Mutating a minibinder against the ribonuclease VapC

Target, VapC from Pseudomonadota: MVIVLDTNLLVRLLARDDEEQASRVAALLEDRSAFVPLSVLLETEWVLRSVYGLGPSAVTAAFRKLLGLAGVSAEAPGRIAQALRWYEQGFDFAGALHLATAVEVGADALATFDDKLRHLAARHSAGRVIEP

Starting binder, 89 residues: SEDEEDAAIQAELAAQSEILLADPDSGIDINKVLHGLFLLVIKAHRKGNKALLKAAIKDFQKIRALNIRLKRERRLMERKYGPDYFANQ

Folding the sequences together gives this model.
Amino acid sequence: MVIVLDTNLLVRLLARDDEEQASRVAALLEDRSAFVPLSVLLETEWVLRSVYGLGPSAVTAAFRKLLGLAGVSAEAPGRIAQALRWYEQGFDFAGALHLATAVEVGADALATFDDKLRHLAARHSAGRVIEP
Amino acid sequence: SEDEEDAAIQAELAAQSEILLADPDSGIDINKVLHGLFLLVIKAHRKGNKALLKAAIKDFQKIRALNIRLKRERRLMERKYGPDYFANQ
Repeated sequence: MVIVLDTNLLVRLLARDDEEQASRVAALLEDRSAFVPLSVLLETEWVLRSVYGLGPSAVTAAFRKLLGLAGVSAEAPGRIAQALRWYEQGFDFAGALHLATAVEVGADALATFDDKLRHLAARHSAGRVIEP
Repeated sequence: SEDEEDAAIQAELAAQSEILLADPDSGIDINKVLHGLFLLVIKAHRKGNKALLKAAIKDFQKIRALNIRLKRERRLMERKYGPDYFANQ
């Protein structure tokens, strides 16, 4: 049986600030395979950062631990892995995912108004980013 | 309407939060309030309701900080006076 995890369940599991709810999510996964969409990971990172105040290192560790669990798989795992490497280097997570997407599909560049993303991409030789 | 329901939920959670902050022994279940606020934050974020989102995050963070403090104080009292201290109160 395969289920898709929504953000609220994922946050319960990762933040564990409500042990009863976290245990209910863990029990749900004992006999099920779980799939984590990119959209849920994006929303989860936002919650962990904006609501719980977690930094990139803590979020990355949580995501890598989650995605290393048996029975848990994610949409585009190679893209996520690359995005997490850039995230640790100071990229915002959404920007890192967009850049990883551009590289994966063979695009010539990611176009954005985000000057920080363009600067970081150049500094880390992470892919071509242009301003329109 | 859904907006009226969301506003009612927010108003009740805010009222319960004020009571908890003023009197943590009020009988209000702090974990239920935290869970309700948590779900409201996600709902408000998805709907793009910035005012609701800001209010829900503020209350969530305050009640979460209170809950962490209460758990720490409970562990300290149990450590000092024994694990049965709160069972006998």

The site on VapC combined a hydrophobic patch (Val11, Trp46, Val51, Tyr52) with polar and charged residues (Asp6, Asn8, Arg12, Asp17, Glu43). The binder met it with helices 2 and 3. All structures and binding effects described here were predicted by computation, not measured. Each mutant was compared with the parent sequence, meaning the best design up to that point.

1. N31Q+I42V+F60R changed both interface helices. Binder Asn31 had no stable contact, Ile42 lay against target Asn8, and Phe60 covered target Val51 and Tyr52. The binder bearing these mutations was predicted to stick far worse than the parent sequence. No reliable binding pose emerged. A charge on the hydrophobic patch was a plausible cause, although the three effects could not be separated.

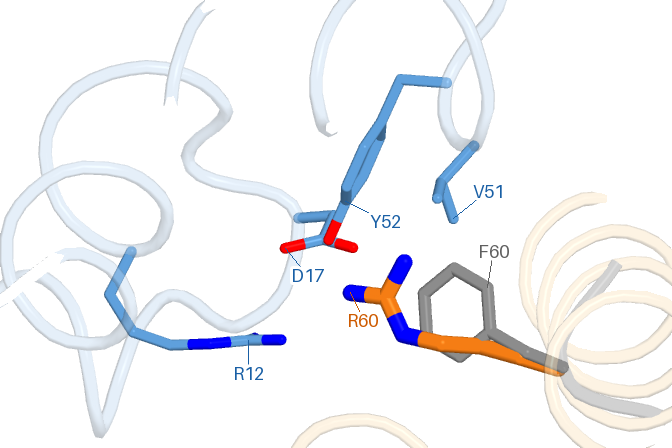
F60R laid onto the parent's pose near target Arg12, Asp17, Val51 and Tyr52, with the old side chain gray, the new one orange and target residues blue. The close-ups each come from a single predicted structure, whose polar contacts are dashed; the text counts only contacts that most of the models share.

2. Q61K replaced a helix 3 glutamine that hydrogen-bonded to the backbone of target Val51. The mutation left predicted binding about unchanged and was not kept. Lys61 rested against Val51 without that bond, and binder Ile57 lost contact with target Trp46. The hydrogen bond therefore seemed dispensable.

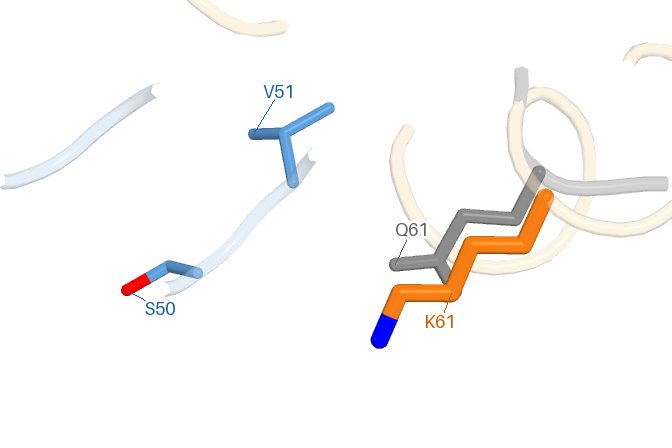
Q61K beside target Ser50 and Val51.

3. R64D reversed the charge of a helix 3 arginine that formed a salt bridge with target Asp17 and leaned on Tyr52. It yielded a binder expected to grip far less firmly than the parent sequence. The mutant could not be placed on the target with confidence, probably because attraction to Asp17 had become repulsion between carboxylates.

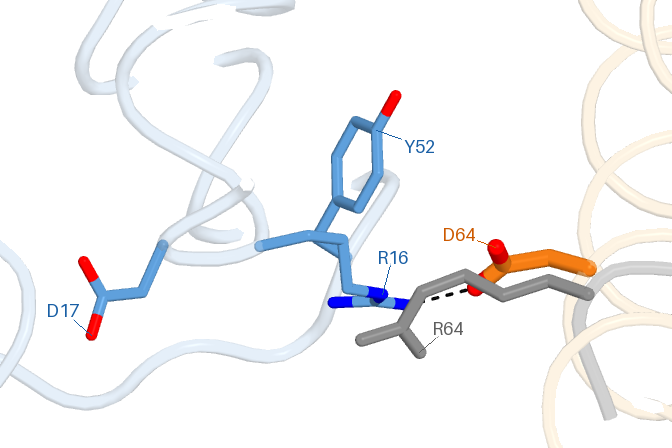
R64D with target Arg16, Asp17 and Tyr52.

4. N31Y+R46H+F60H altered the binder's unengaged Asn31, its Arg46, which paired with target Asp6 and Glu43, and its Phe60, which sat on target Val51 and Tyr52. For this mutant, computed binding strength shrank sharply, and no dependable pose was found. Histidine, mostly neutral, is shorter than arginine and more polar than phenylalanine, so either replacement could have been costly.

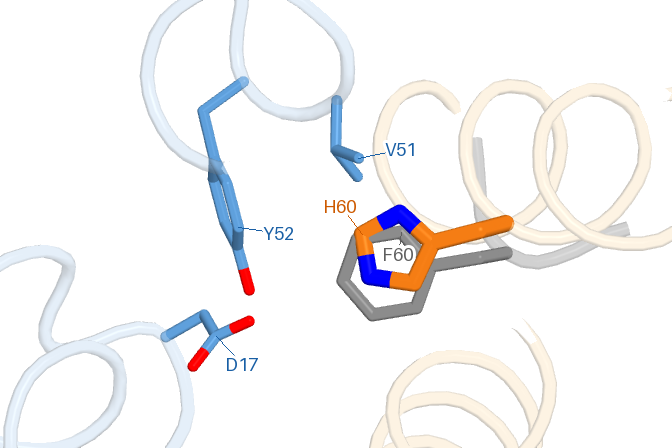
F60H near target Asp17, Val51 and Tyr52.

5. Q61H again replaced the binder glutamine bonded to the backbone of target Val51. In the model, this mutant looked like neither a better nor a worse binder than the parent sequence, and Gln61 stayed. His61 preserved the bond, while binder His45 left target Glu43 and binder Ile57 left target Trp46 and Val51. Position 61 appeared to accept varied polar side chains.

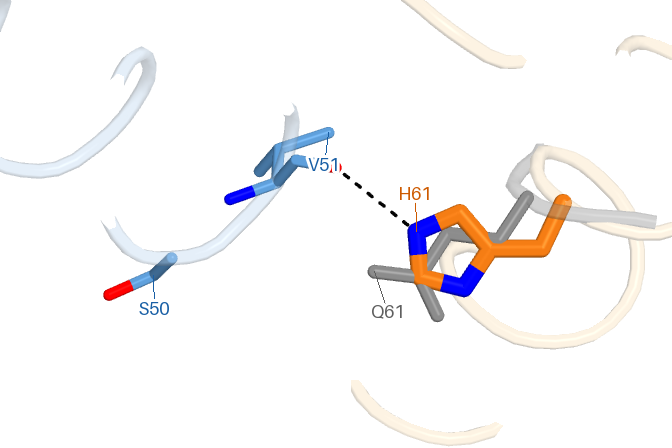
Q61H beside target Ser50 and Val51.

6. H45Y enlarged a helix 2 ring that lay against target Glu43 and Trp46. The binder bearing it was predicted to stick about as well as the parent sequence, which was retained. Tyr45 touched the same residues, suggesting that one ring could stand in for another. Binder Gln61 added a hydrogen bond to the backbone of target Ser50, without evident benefit.

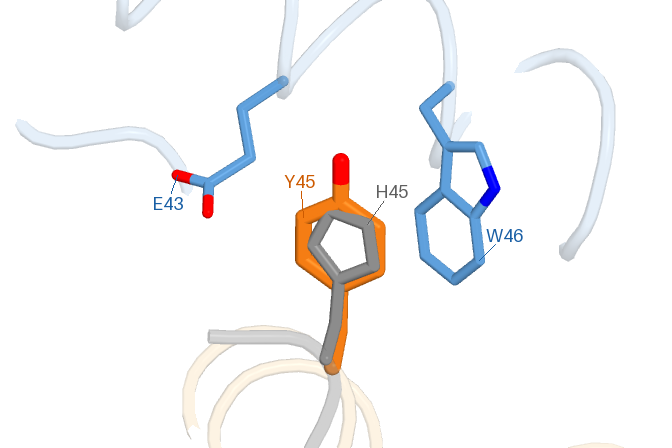
H45Y with target Glu43 and Trp46.

7. H45F put a nonpolar ring in place of the same histidine, beside target Glu43 and Trp46. It left modelled binding essentially unchanged and was not adopted. Phe45 maintained both contacts, so the histidine's ring nitrogens were probably unnecessary.

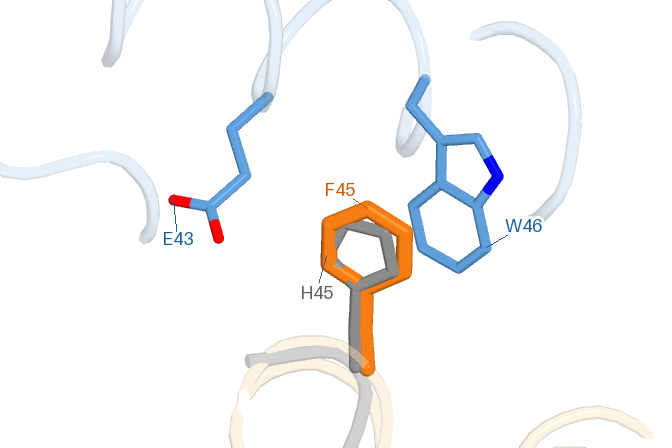
H45F with target Glu43 and Trp46.

8. L39D replaced a helix 2 leucine that rested on target Asn8. It yielded a binder predicted to grip more firmly than the parent sequence, and it was carried forward. Asp39 only grazed target Asn8 and Arg12, but its neighbours shifted. Binder His35 now met target Arg12 and hydrogen-bonded to Asp18, binder Phe38 traded target Arg12 for Val47, and binder Ile42 left target Asn8. An acid may have suited the polar, positive surroundings of Arg12 better than leucine did, or the gain may have come from this rearrangement.

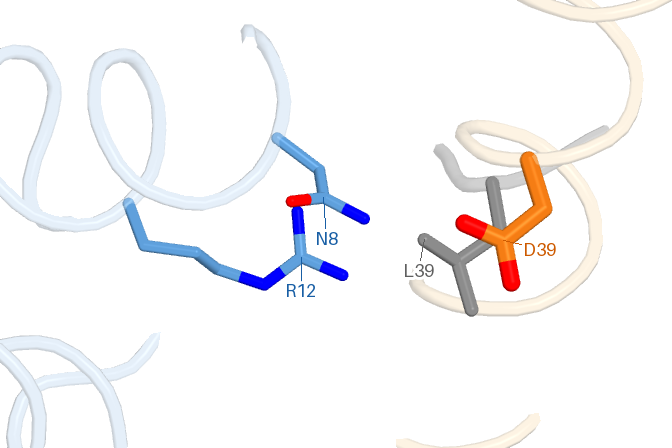
L39D near target Asn8 and Arg12.

9. H35N changed the helix 2 histidine that now touched target Arg12 and Gln21 and hydrogen-bonded to Asp18. Predicted binding strength persisted at about the same level, so the parent sequence stood. Asn35 kept only the Asp18 bond. Elsewhere, binder Asn31 reached target Asp18, binder Arg64 settled against target Asp17, and binder Asn67 bonded to the Asp17 backbone, perhaps offsetting the lost packing.

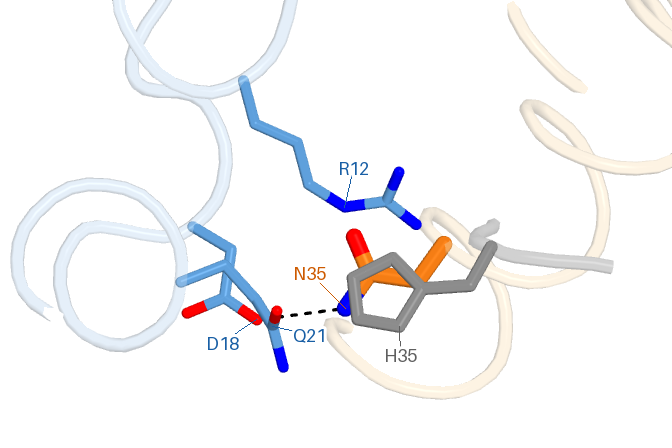
H35N with target Arg12, Asp18 and Gln21.

10. H35Q substituted a longer amide for that histidine, with its contacts to target Arg12, Asp18 and Gln21. By prediction, the mutant looked no better or worse a binder than the parent sequence, and it was set aside. Gln35 merely brushed target Gln21, which suggested that the histidine's contacts contributed little on balance.

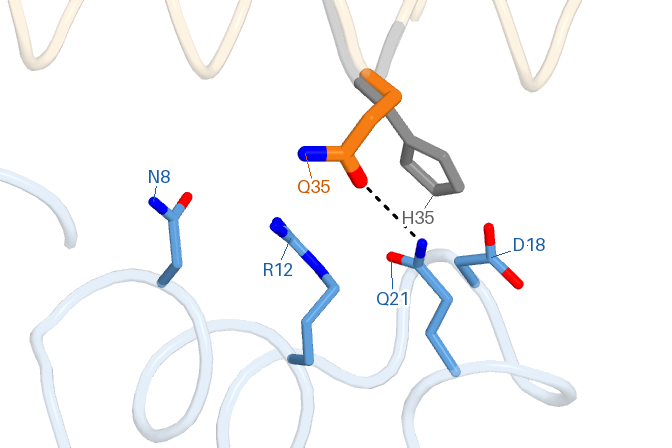
H35Q among target Asn8, Arg12, Asp18 and Gln21.

11. H45A removed the binder ring lying on target Glu43 and Trp46. The binder bearing it was expected to stick worse than the parent sequence. Ala45 still touched Trp46 but no longer reached Glu43, while binder Asn31 gained contact with target Asp18. Since tyrosine and phenylalanine had been tolerated, position 45 seemed to need more surface than a methyl group offers.

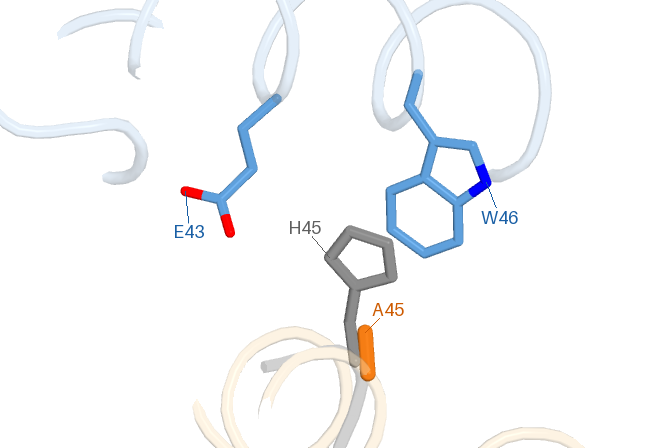
H45A with target Glu43 and Trp46.

12. F38P replaced a helix 2 phenylalanine that contacted target Asn8, Val11 and Val47. The mutation weakened predicted binding. Pro38 made only glancing contact with target Tyr52, and new packing by binder His35, Ile42 and Arg64 did not compensate. Lost hydrophobic contact was a likely cause, and proline, which lacks a backbone NH, may also have strained the helix.

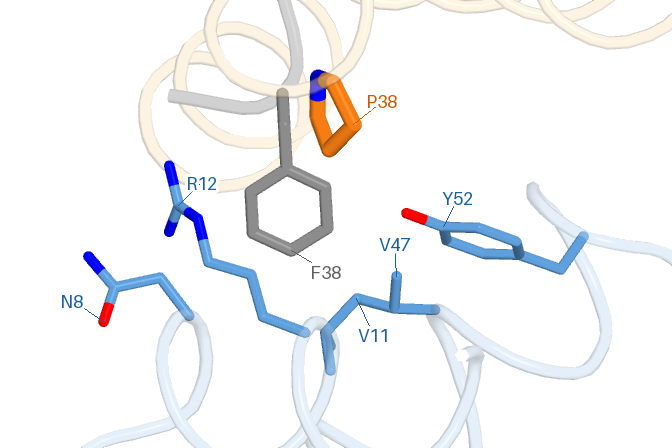
F38P among target Asn8, Val11, Arg12, Val47 and Tyr52.

13. F38L+R46Y+I57F changed three engaged binder residues. Phe38 had touched target Asn8, Val11 and Val47, Arg46 had bridged target Asp6 and Glu43, and Ile57 in helix 3 had rested on target Trp46 and Val51. The combination yielded a binder computed to grip far less firmly than the parent sequence, with no trustworthy pose. Tyrosine could not supply the salt bridges, and Phe57 might have crowded the interface, but this mutant isolated neither effect.

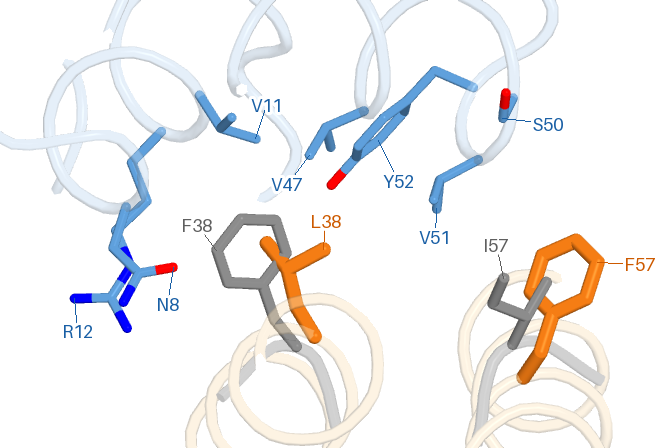
F38L+I57F with target Asn8, Val11, Arg12, Val47, Ser50, Val51 and Tyr52.

14. F38L alone exchanged the ring on target Asn8, Val11 and Val47 for a smaller aliphatic side chain. For this mutant, predicted binding strength grew, and it became the parent sequence. Leu38 touched only Val11, while binder Ile42 regained target Asn8 and binder Asn31 and His35 settled against target Asp18. Leucine may have let helix 2 seat more closely while staying hydrophobic. The result also pointed to R46Y, I57F or both as the trouble in mutant 13.

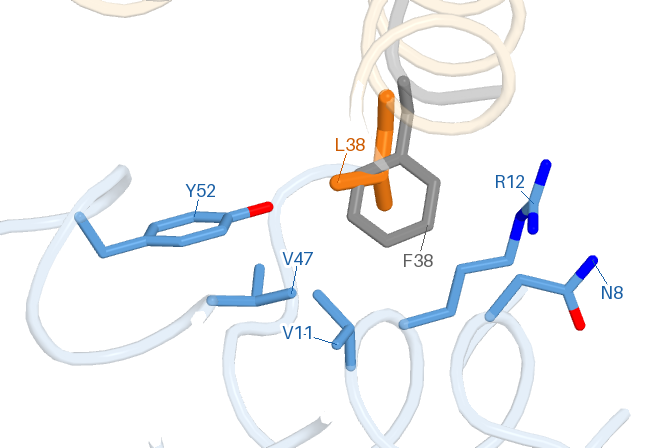
F38L among target Asn8, Val11, Arg12, Val47 and Tyr52.

15. H35N+H45R+I63M replaced binder His35, which touched target Arg12 and hydrogen-bonded to Asp18 and Gln21, binder His45, which lay on target Trp46, and Ile63 of helix 3, which had no lasting contact. In the model, the mutant looked like a better binder than the parent sequence, and all three mutations were kept. Asn35 retained the Arg12 contact and Asp18 bond, Arg45 lay on Trp46, and Met63 remained unengaged. These contacts did not explain the gain. Arg45 might have complemented nearby target Glu43, but only H35N had been tried alone, with no clear effect in an earlier parent.

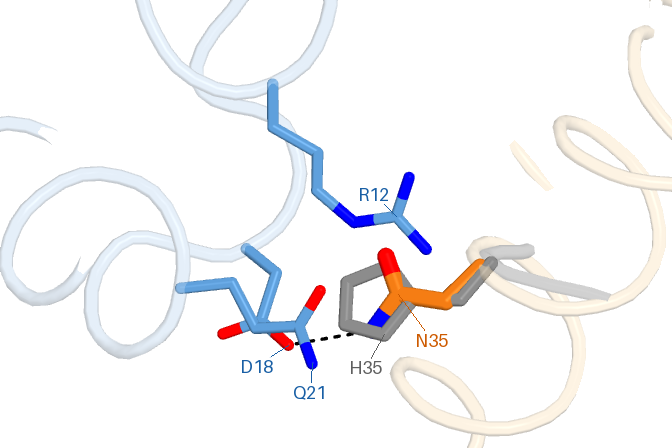
H35N beside target Arg12, Asp18 and Gln21.

16. D39M+R46D+L53A altered binder Asp39, by now salt-bridged to target Arg12, binder Arg46, paired with target Asp6 and Glu43, and Leu53 of helix 3, which touched target Trp46. The binder bearing them was predicted to stick far worse than the parent sequence. Met39 scarcely reached target Asn8, Asp46 sat near the like charge of Glu43, and Ala53 lost contact. Binder Arg64 and Asn67 also lost their bonds to target Asp17. Broken charge pairing probably mattered, though the blame could not be apportioned.

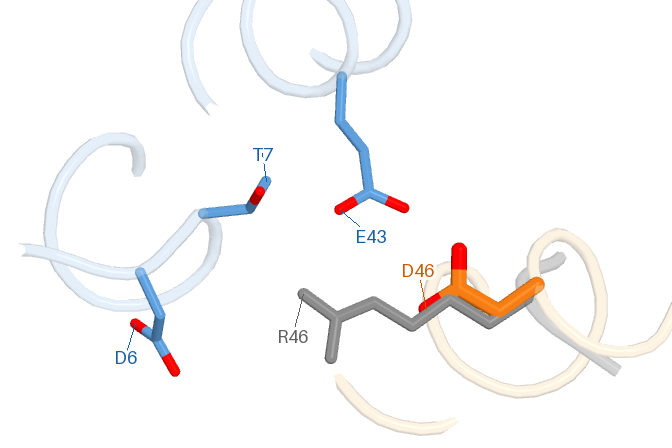
R46D near target Asp6, Thr7 and Glu43.

17. R64Y replaced the binder arginine that bridged to target Asp17 and lay against Tyr52. It greatly weakened modelled binding. Tyr64 still met Tyr52, but the salt bridge was gone, as was the bond from binder Asn67 to the Asp17 backbone. Together with R64D, this implied that position 64 needed positive charge and that packing alone was insufficient.

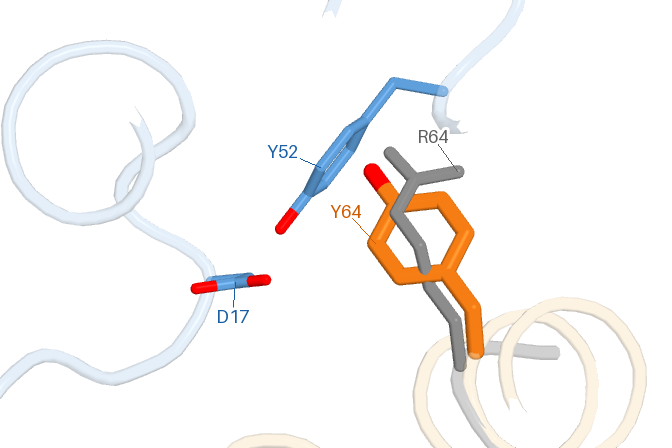
R64Y with target Asp17 and Tyr52.

18. I42M lengthened a branched helix 2 side chain that sat against target Thr7 and Asn8. It yielded a binder expected to grip far less firmly than the parent sequence. Met42 kept Thr7 but swapped Asn8 for target Glu43 and Val47. Binder Arg46 lost its salt bridge to target Asp6, and binder Asn67 its bond to target Asp17. The longer chain may have intruded on space that Arg46 needed.

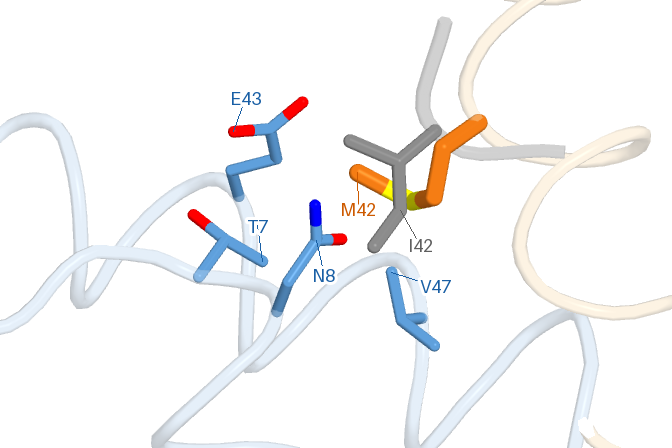
I42M among target Thr7, Asn8, Glu43 and Val47.

The best design was mutant 15, which carried H35N+F38L+L39D+H45R+I63M. It had a confidently modelled interface and was predicted to bind far better than the starting binder.

Final sequence: SEDEEDAAIQAELAAQSEILLADPDSGIDINKVLNGLLDLVIKARRKGNKALLKAAIKDFQKMRALNIRLKRERRLMERKYGPDYFANQ

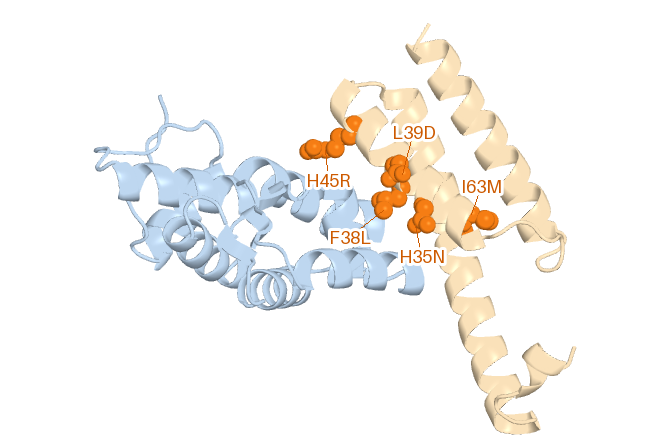
The final complex, with the target pale blue, the binder pale orange and side chains that differ from the start as orange spheres.

The predictions favored a binder that matched VapC's charges: Arg46 against target Asp6 and Glu43, Arg64 against target Asp17, and Asp39 against target Arg12. Binder Asn67 and Lys71 also bonded to the backbone of target Asp17. Nonpolar packing came from Leu38 on target Val11, Ile42 on target Thr7 and Asn8, Val41 and Leu53 on target Trp46, and Ile57 and Phe60 around target Val51, although the last four positions were never varied alone.

On the binder, the predictions preferred leucine to phenylalanine at 38 and a large side chain at 45, while 35 and 61 accepted several polar residues. They disfavored removing the charge at 64, proline at 38, methionine at 42 and alanine at 45. Every combination that replaced binder Arg46 or Phe60 was also predicted to bind far worse, making both prudent to keep.